Minibinder design review for a DUF523 domain-containing protein

The binder covers a mostly helical surface of a DUF523 domain-containing protein, where exposed hydrophobic side chains lie among acidic and basic ones. All structures are predictions, and each effect on binding is computed from the modelled interface, not measured.

Target sequence: MIVVSACLAGMDVRYDGSHCLDNRISELLENGKAVSVCPELLGGLLTPREPAEIIGGNGDDVLNGNARVITKSGKDVTEQFVEGAYLALKRVKELNANVVVLKENSPSCGSSKIYNGEFTGKKIDGSGVTAALLKKYGIKVFSEKNLSELLNTLDVCN

Starting 64-residue binder: QERLLTPEEITRFSVRFVYRLAREQGIGIHSVTRSEAEAYAEEAPDDPERAADLRRARAFFAEQ

Predicted complex (target, then binder):
Amino acid sequence: MIVVSACLAGMDVRYDGSHCLDNRISELLENGKAVSVCPELLGGLLTPREPAEIIGGNGDDVLNGNARVITKSGKDVTEQFVEGAYLALKRVKELNANVVVLKENSPSCGSSKIYNGEFTGKKIDGSGVTAALLKKYGIKVFSEKNLSELLNTLDVCN
Amino acid sequence: QERLLTPEEITRFSVRFVYRLAREQGIGIHSVTRSEAEAYAEEAPDDPERAADLRRARAFFAEQ
Repeated sequence: MIVVSACLAGMDVRYDGSHCLDNRISELLENGKAVSVCPELLGGLLTPREPAEIIGGNGDDVLNGNARVITKSGKDVTEQFVEGAYLALKRVKELNANVVVLKENSPSCGSSKIYNGEFTGKKIDGSGVTAALLKKYGIKVFSEKNLSELLNTLDVCN
Repeated sequence: QERLLTPEEITRFSVRFVYRLAREQGIGIHSVTRSEAEAYAEEAPDDPERAADLRRARAFFAEQ
């Protein structure tokens, strides 16, 4: 069982009310091989909502207490992001999943890239809060950018 | 009791409770020990914002 970001499943859960449908993810869901989550909604955020970025580092730095998640207007939503990450981890463990597919660049779900906290579209290397937590507990994190590697493994193992 | 809280324990009483403790102590949420959480629950002042979390944490430690 694979856990996936809900926006990749075509759910309108992104901050602006949009989705990032990925047909490969839709197929996994239709075949009963995936379940979707939205960590930001699990943490109590709404759709639509202001865009947010990590300020002071990456998702690991948030979990270590060294960075915060701030909305464009300056509202601190760090607690919501951390809570959502732990609730997502709980769901992953309940499903006995060891692999997730998360939306790249997200301050929660970014697997290898996140925005730099300036709200200018610039990116840095790093994980979002949920991605960082899942990695810390041994969960393999993929994104839509490297999903082909995961799918090739599944085809080989049957 | 120097063992770290498990993710299940953090979620069970309150992620918010443990996160705020960690932030006050300058450590990561995943580095909070059971004894630190117990001491914080016993010593934290009653605060309407944290009242439900504190009650839940105190009840948990009373059962151990």

At the start, the binder's first helix lies along the target from E79 to K93, with P7, I10 and V15 around target Y86. In the following loop, binder I29 makes a backbone hydrogen bond with target L63. Each variant is built on, and compared with, the best design so far, called the working design.

Variant 1. The mutations are E to D at position 8 and T to L at position 11. E8 forms a salt bridge with target K93, while T11 only grazes target Y86, L87 and K90. The pair is predicted to be neutral and is not kept. L11 packs against all those residues, but the shorter D8 loses the bridge, so a gain and a loss may cancel.

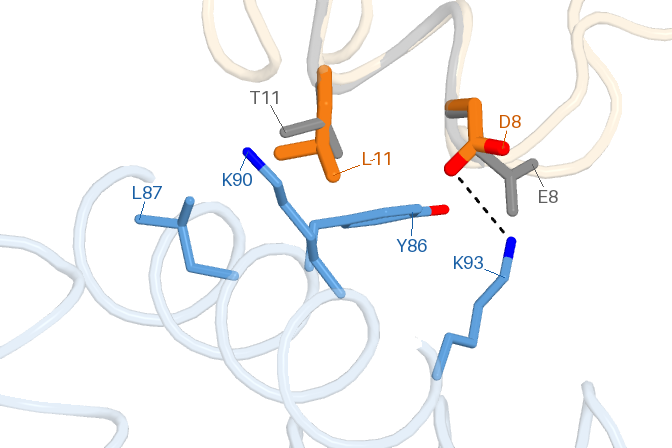
E to D at position 8 and T to L at position 11 near target Y86, L87, K90 and K93, with old side chains gray, new ones orange and target residues blue. The close-ups each come from a single predicted structure, whose polar contacts are dashed; the description keeps to bonds found in a majority of the models.

Variant 2. P to Y at position 7 comes with I to L at position 10. P7 rests on target Y86, L89 and Y137, and I10 on Y86. The predicted effect is neutral, and the starting design stays. Y7 keeps the proline's contacts and adds target K90 and K93, and L10 still meets Y86. Loss of the E8 salt bridge may offset the wider packing.

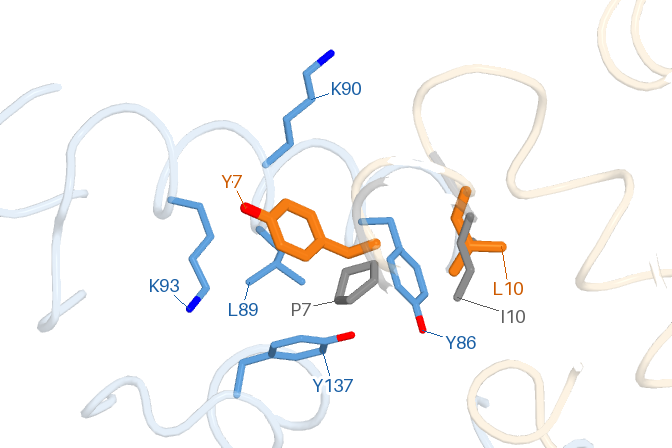
P to Y at position 7 and I to L at position 10, with target Y86, L89, K90, K93 and Y137.

Variant 3. This changes P to A at position 7, on the target's Y86 patch, and I to L at position 29, which packs on target L63 and Y86. The result is a far poorer predicted binder, with no reliable placement on the target. Reduced packing at 7 or a changed shape at 29 could be responsible.

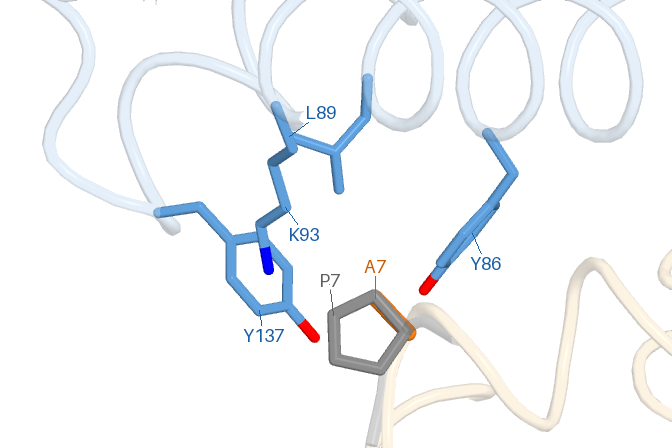
P to A at position 7, with target Y86, L89, K93 and Y137.

Variant 4. The mutations are P to E at position 7 and I to L at position 10, both at residues touching target Y86. They are predicted to be strongly deleterious, and the binding mode becomes uncertain. Since variant 2 tolerates L10, the glutamate is the likely cause, probably because its charge suits this hydrophobic patch poorly.

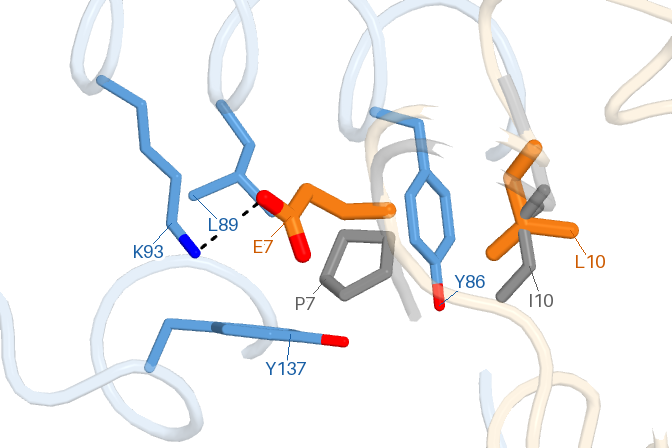
P to E at position 7 and I to L at position 10, with target Y86, L89, K93 and Y137.

Variant 5. The loop receives G to R at position 28 and I to T at position 29. G28 lightly brushes target L63 and N64, while I29 sits against L63 and Y86. This is a much poorer predicted binder, without a dependable docked structure. Arginine may crowd the loop, and threonine offers less nonpolar surface than isoleucine.

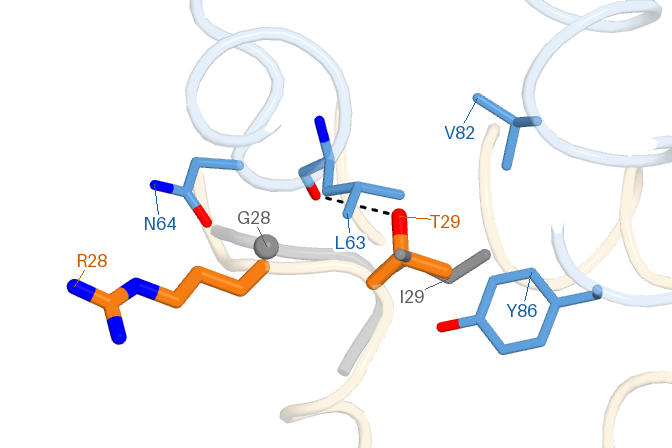
G to R at position 28 and I to T at position 29, with target L63, N64, V82 and Y86.

Variant 6. T to L at position 11 is paired with E to L at position 63. T11 just reaches target Y86, L87 and K90, and binder E63 has no stable contact. The pair is predicted to be beneficial and enters the working design. L11 packs on the residues that threonine grazed, while binder L63 makes no lasting contact. Better hydrophobic filling at 11 is a plausible reason, though neither mutation is tested alone.

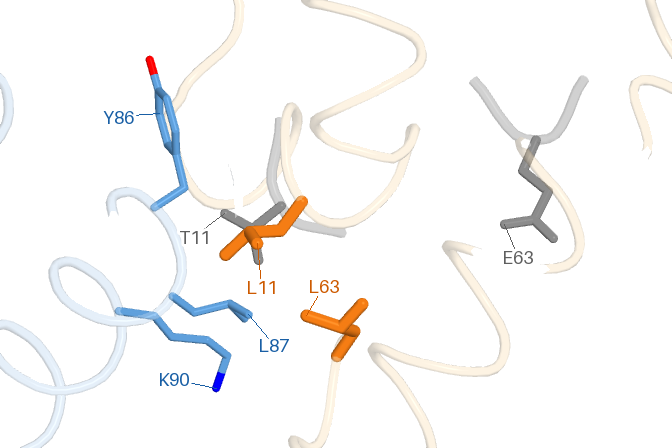
T to L at position 11 and E to L at position 63, with target Y86, L87 and K90.

Variant 7. The mutations are Y to L at position 19 and G to L at position 28. Y19 hydrogen-bonds to the backbone of target V62 and packs on T78 and V82, and G28 skims target L63 and N64. The predicted effect is severely deleterious, leaving no trustworthy complex. Leucine cannot supply the tyrosine's hydrogen bond and may also be too bulky at 28.

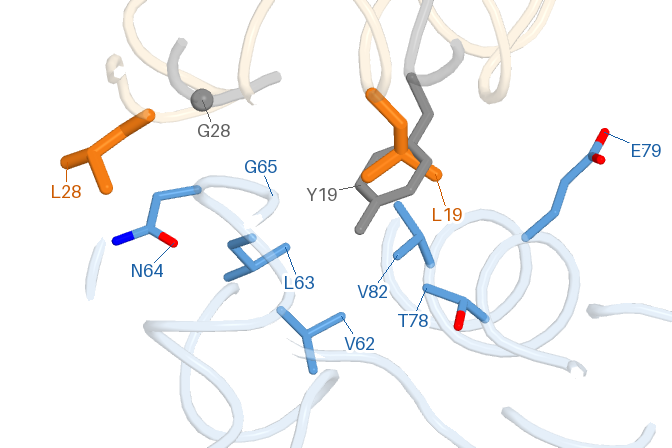
Y to L at position 19 and G to L at position 28, with target V62, L63, N64, T78 and V82.

Variant 8. L to M at position 11 accompanies G to R at position 28. L11 lies on target Y86, L87 and K90, and G28 at the edge of target L63 and N64. The variant is a far poorer predicted binder and cannot be placed with confidence. Long or bulky side chains at 28 recur in such outcomes, suggesting limited room, although methionine may contribute.

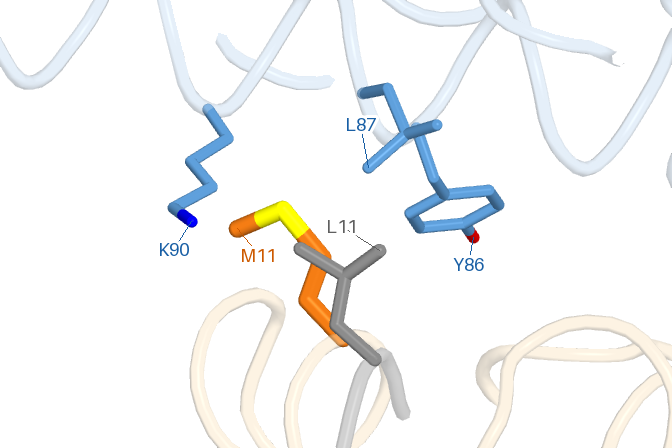
L to M at position 11, with target Y86, L87 and K90.

Variant 9. This makes I to F at position 10 and R to F at position 23. I10 touches target Y86, and R23 has marginal contact with target G65 and R68. Together they are predicted to be strongly deleterious, and no clear binding mode emerges. A rigid ring might crowd Y86 or suit the polar surroundings of G65 poorly.

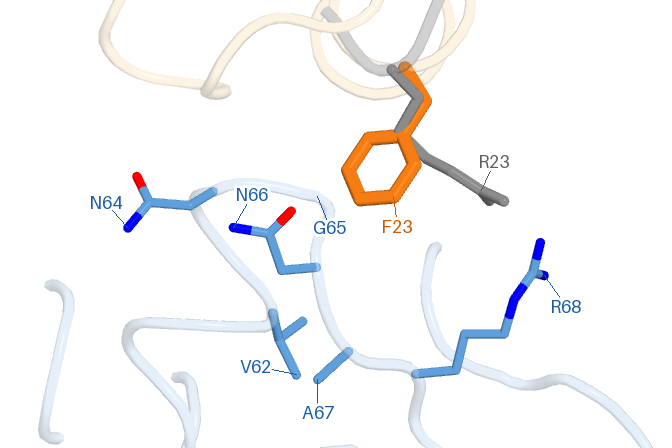
R to F at position 23, with the variant laid onto the earlier design's pose beside target N64, G65, N66 and R68.

Variant 10. The mutations are G to A at position 28, which grazes target L63 and N64, and A to V at position 37, which has no regular contact from the second helix. This is a better predicted binder and becomes the working design. A28 packs on target N64, while V37 still makes no contact. The binder shifts: P7 leaves its patch, E8 meets target L87 and forms a salt bridge with R91, and R12 reaches target E83. A methyl group may fit where larger groups do not, but V37 could also promote the shift.

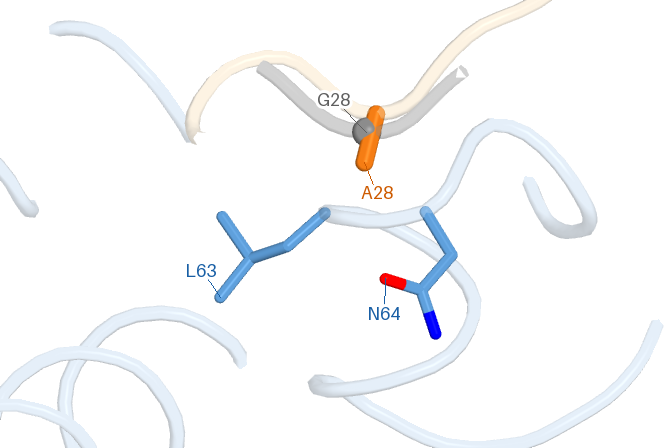
G to A at position 28, with target L63 and N64.

Variant 11. Y to H at position 19 comes with A to N at position 28. Y19 now packs on target E79 and V82, and A28 on target N64. The changes are predicted to be highly deleterious, with no reliable docking. Histidine offers a smaller, more polar ring to V82, and asparagine may exceed the space at 28.

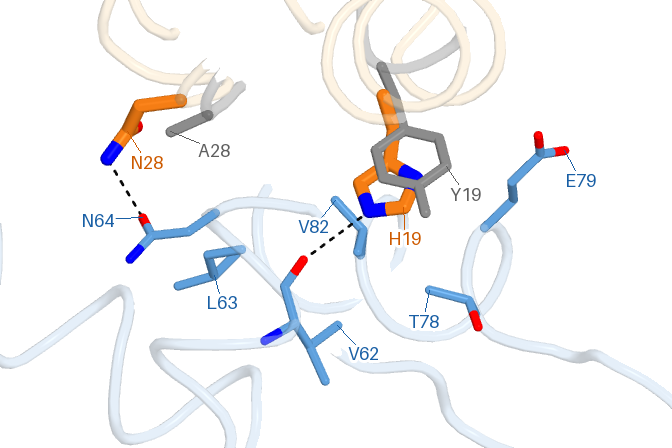
Y to H at position 19 and A to N at position 28, with target L63, N64, E79 and V82.

Variant 12. The mutations are I to W at position 27 and Q to R at position 64. I27 has slight contact with target N64, and binder Q64 hydrogen-bonds to target Y137. The result is a poorer predicted binder. W27 only skims target L63 and N64, and R64 holds no contact. The binder shifts, returning P7 to its earlier patch and losing the E8 and R12 contacts gained in variant 10. Losing the bond to Y137 may favor that movement.

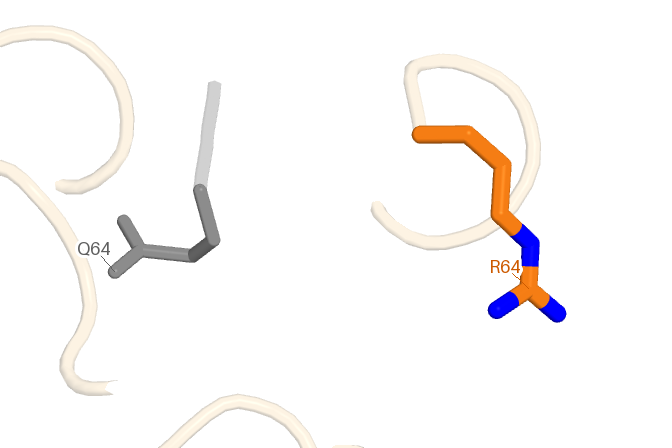
Q to R at position 64, with the old binder laid onto the new pose and no target residue close enough to draw.

Variant 13. E to D at position 8 is combined with S to D at position 31. E8 packs on target L87 and pairs with R91, while S31 has no consistent contact. The combination is predicted to be beneficial and is carried forward. D8 keeps L87 and bridges to target K90, binder R12 gains target G43, and D31 makes no contact. Aspartate found no partner in variant 1, so its shorter reach seems to suit the shifted helix, though D31 may help indirectly.

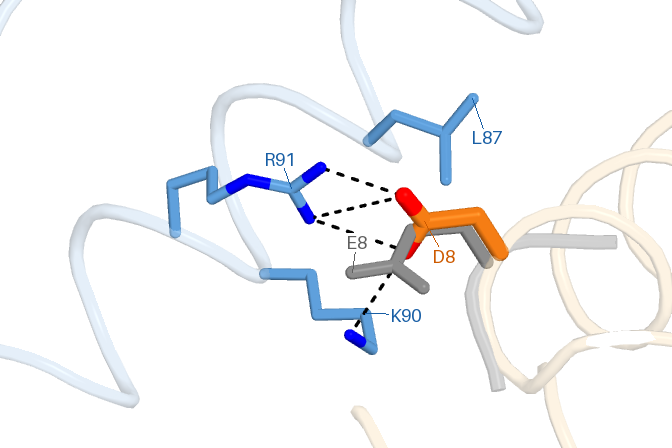
E to D at position 8, with target L87, K90 and R91.

Variant 14. The mutations are L to Y at position 11, which packs on target L87 and K90, and F to L at position 60, which packs on target Y86 from the third helix. This is a much poorer predicted binder. Y11 retains the leucine's partners, but L60 loses Y86. The binder shifts, D8 loses its contacts and R12 leaves G43. Extra bulk at 11 or the missing ring at 60 could explain this.

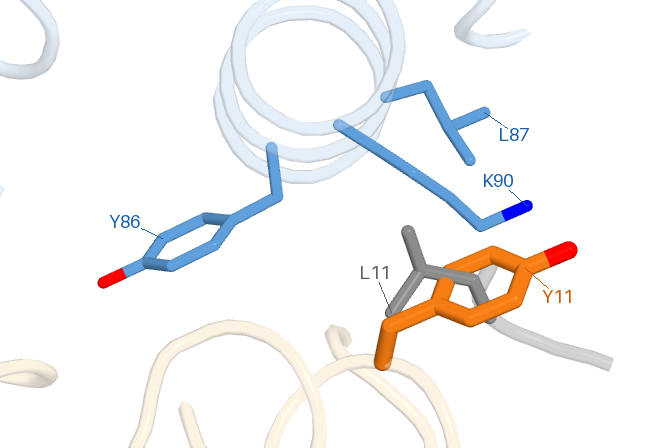
L to Y at position 11, with target Y86, L87 and K90.

Variant 15. S to G at position 14 accompanies V to T at position 15. S14 has no stable contact, whereas V15 sits on target V82, E83 and Y86. The predicted effect is strongly deleterious. T15 touches the same residues, but the D8 contacts and R12's contact with G43 vanish as P7 regains its patch. A hydroxyl may be costly against this largely nonpolar spot, and glycine may weaken the helix.

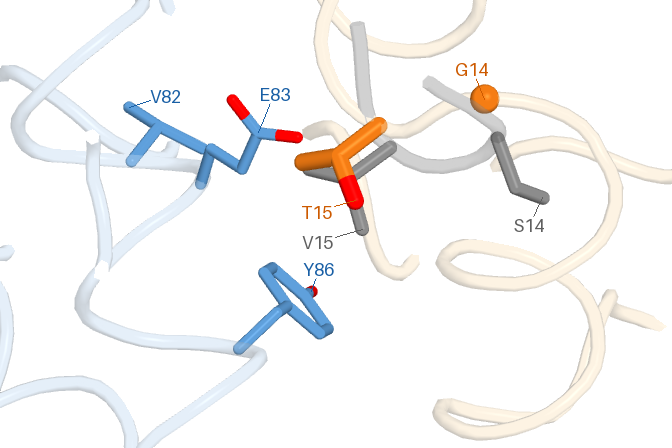
S to G at position 14 and V to T at position 15, with target V82, E83 and Y86.

Variant 16. This changes L to N at position 4, a loop residue without steady contact, and V to T at position 15, on target V82, E83 and Y86. It is a far poorer predicted binder. N4 makes no contact, T15 loses Y86, and the binder shifts, trading D8's contacts for P7's. A similar loss with S14 intact points toward threonine.

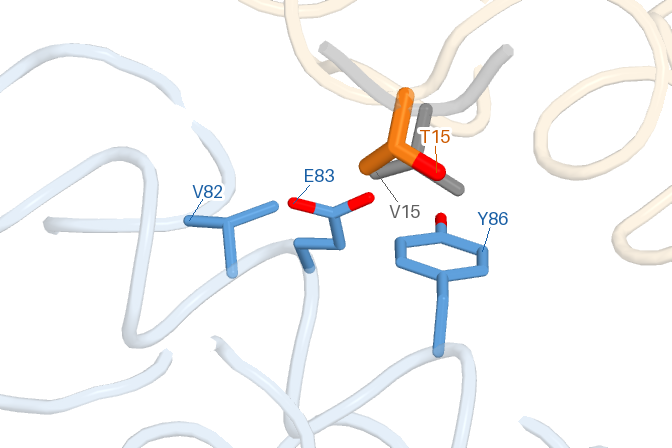
V to T at position 15, with target V82, E83 and Y86.

Variant 17. The mutations are E to D at position 2, which does not engage the target, and V to T at position 15, which meets target V82, E83 and Y86. They are predicted to be severely deleterious. D2 stays unengaged, T15 loses Y86, and the same trade of contacts follows. With such a conservative partner mutation, the added polarity at 15 is the most likely cause.

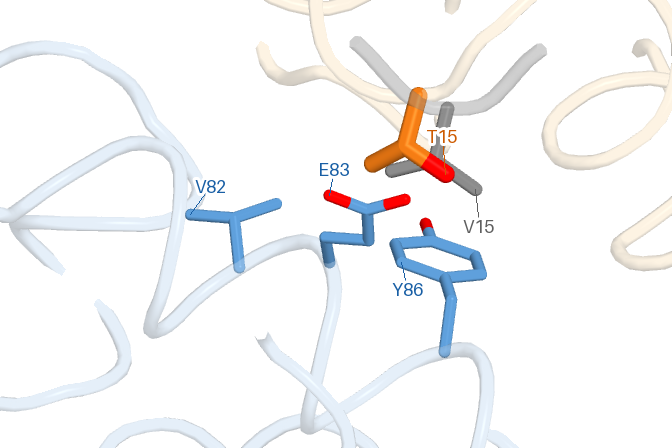
V to T at position 15 beside target V82, E83 and Y86.

Variant 18. V to A at position 15 is paired with F to H at position 60. Both original residues pack on target Y86, and V15 also touches V82 and E83. The variant is a much poorer predicted binder. A15 keeps only E83, H60 has no lasting contact, and the binder shifts, with D8 again disengaging. Stripping hydrophobic cover from Y86 is a likely reason, though the two effects cannot be separated.

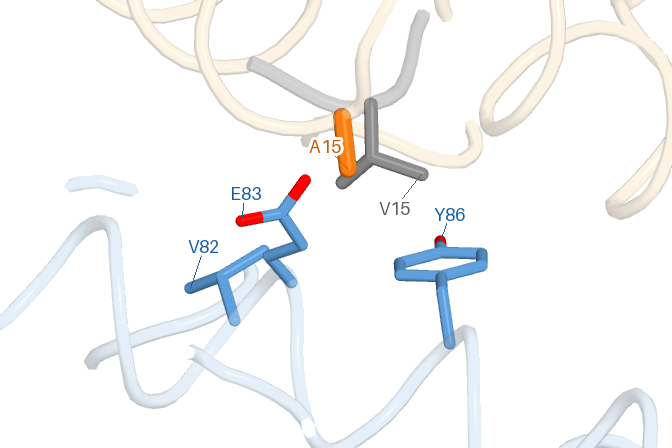
V to A at position 15, with target V82, E83 and Y86.

The best design is variant 13, a far better predicted binder than the start, with a confidently modelled interface. It carries E to D at position 8, T to L at position 11, G to A at position 28, S to D at position 31, A to V at position 37 and E to L at position 63.

Final sequence: QERLLTPDEILRFSVRFVYRLAREQGIAIHDVTRSEVEAYAEEAPDDPERAADLRRARAFFALQ

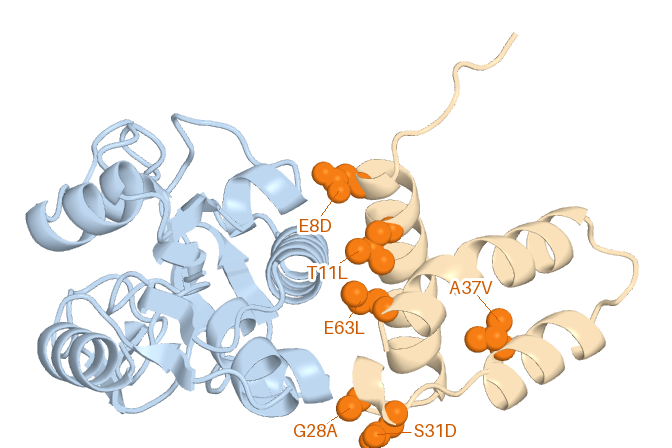
The whole final complex, with the target pale blue, the binder pale orange and side chains that differ from the start as orange spheres.

The predictions favor a hydrophobic center, with binder V15, I29 and F60 around target Y86, leucine at 11 on target L87 and K90, and tyrosine at 19 on target E79 and V82. In the loop, they favor a small alanine at 28 against target N64, beside the backbone bond from I29 to target L63. Complementary charges flank this center: binder D8 pairs with target K90, R12 and R16 with E83, and R20 with E79. At the C terminus, binder L63 ends up packing on target L89 and K90, and Q64 hydrogen-bonds to target Y137.

The predictions most consistently disfavor a polar or smaller residue at 15 and anything larger than alanine at 28. Glutamate at 7 is disfavored in the starting pose. Replacing Y19, I29 or F60, or putting methionine or tyrosine at 11, also looks risky, although each of these changes comes with a second mutation that may share the blame.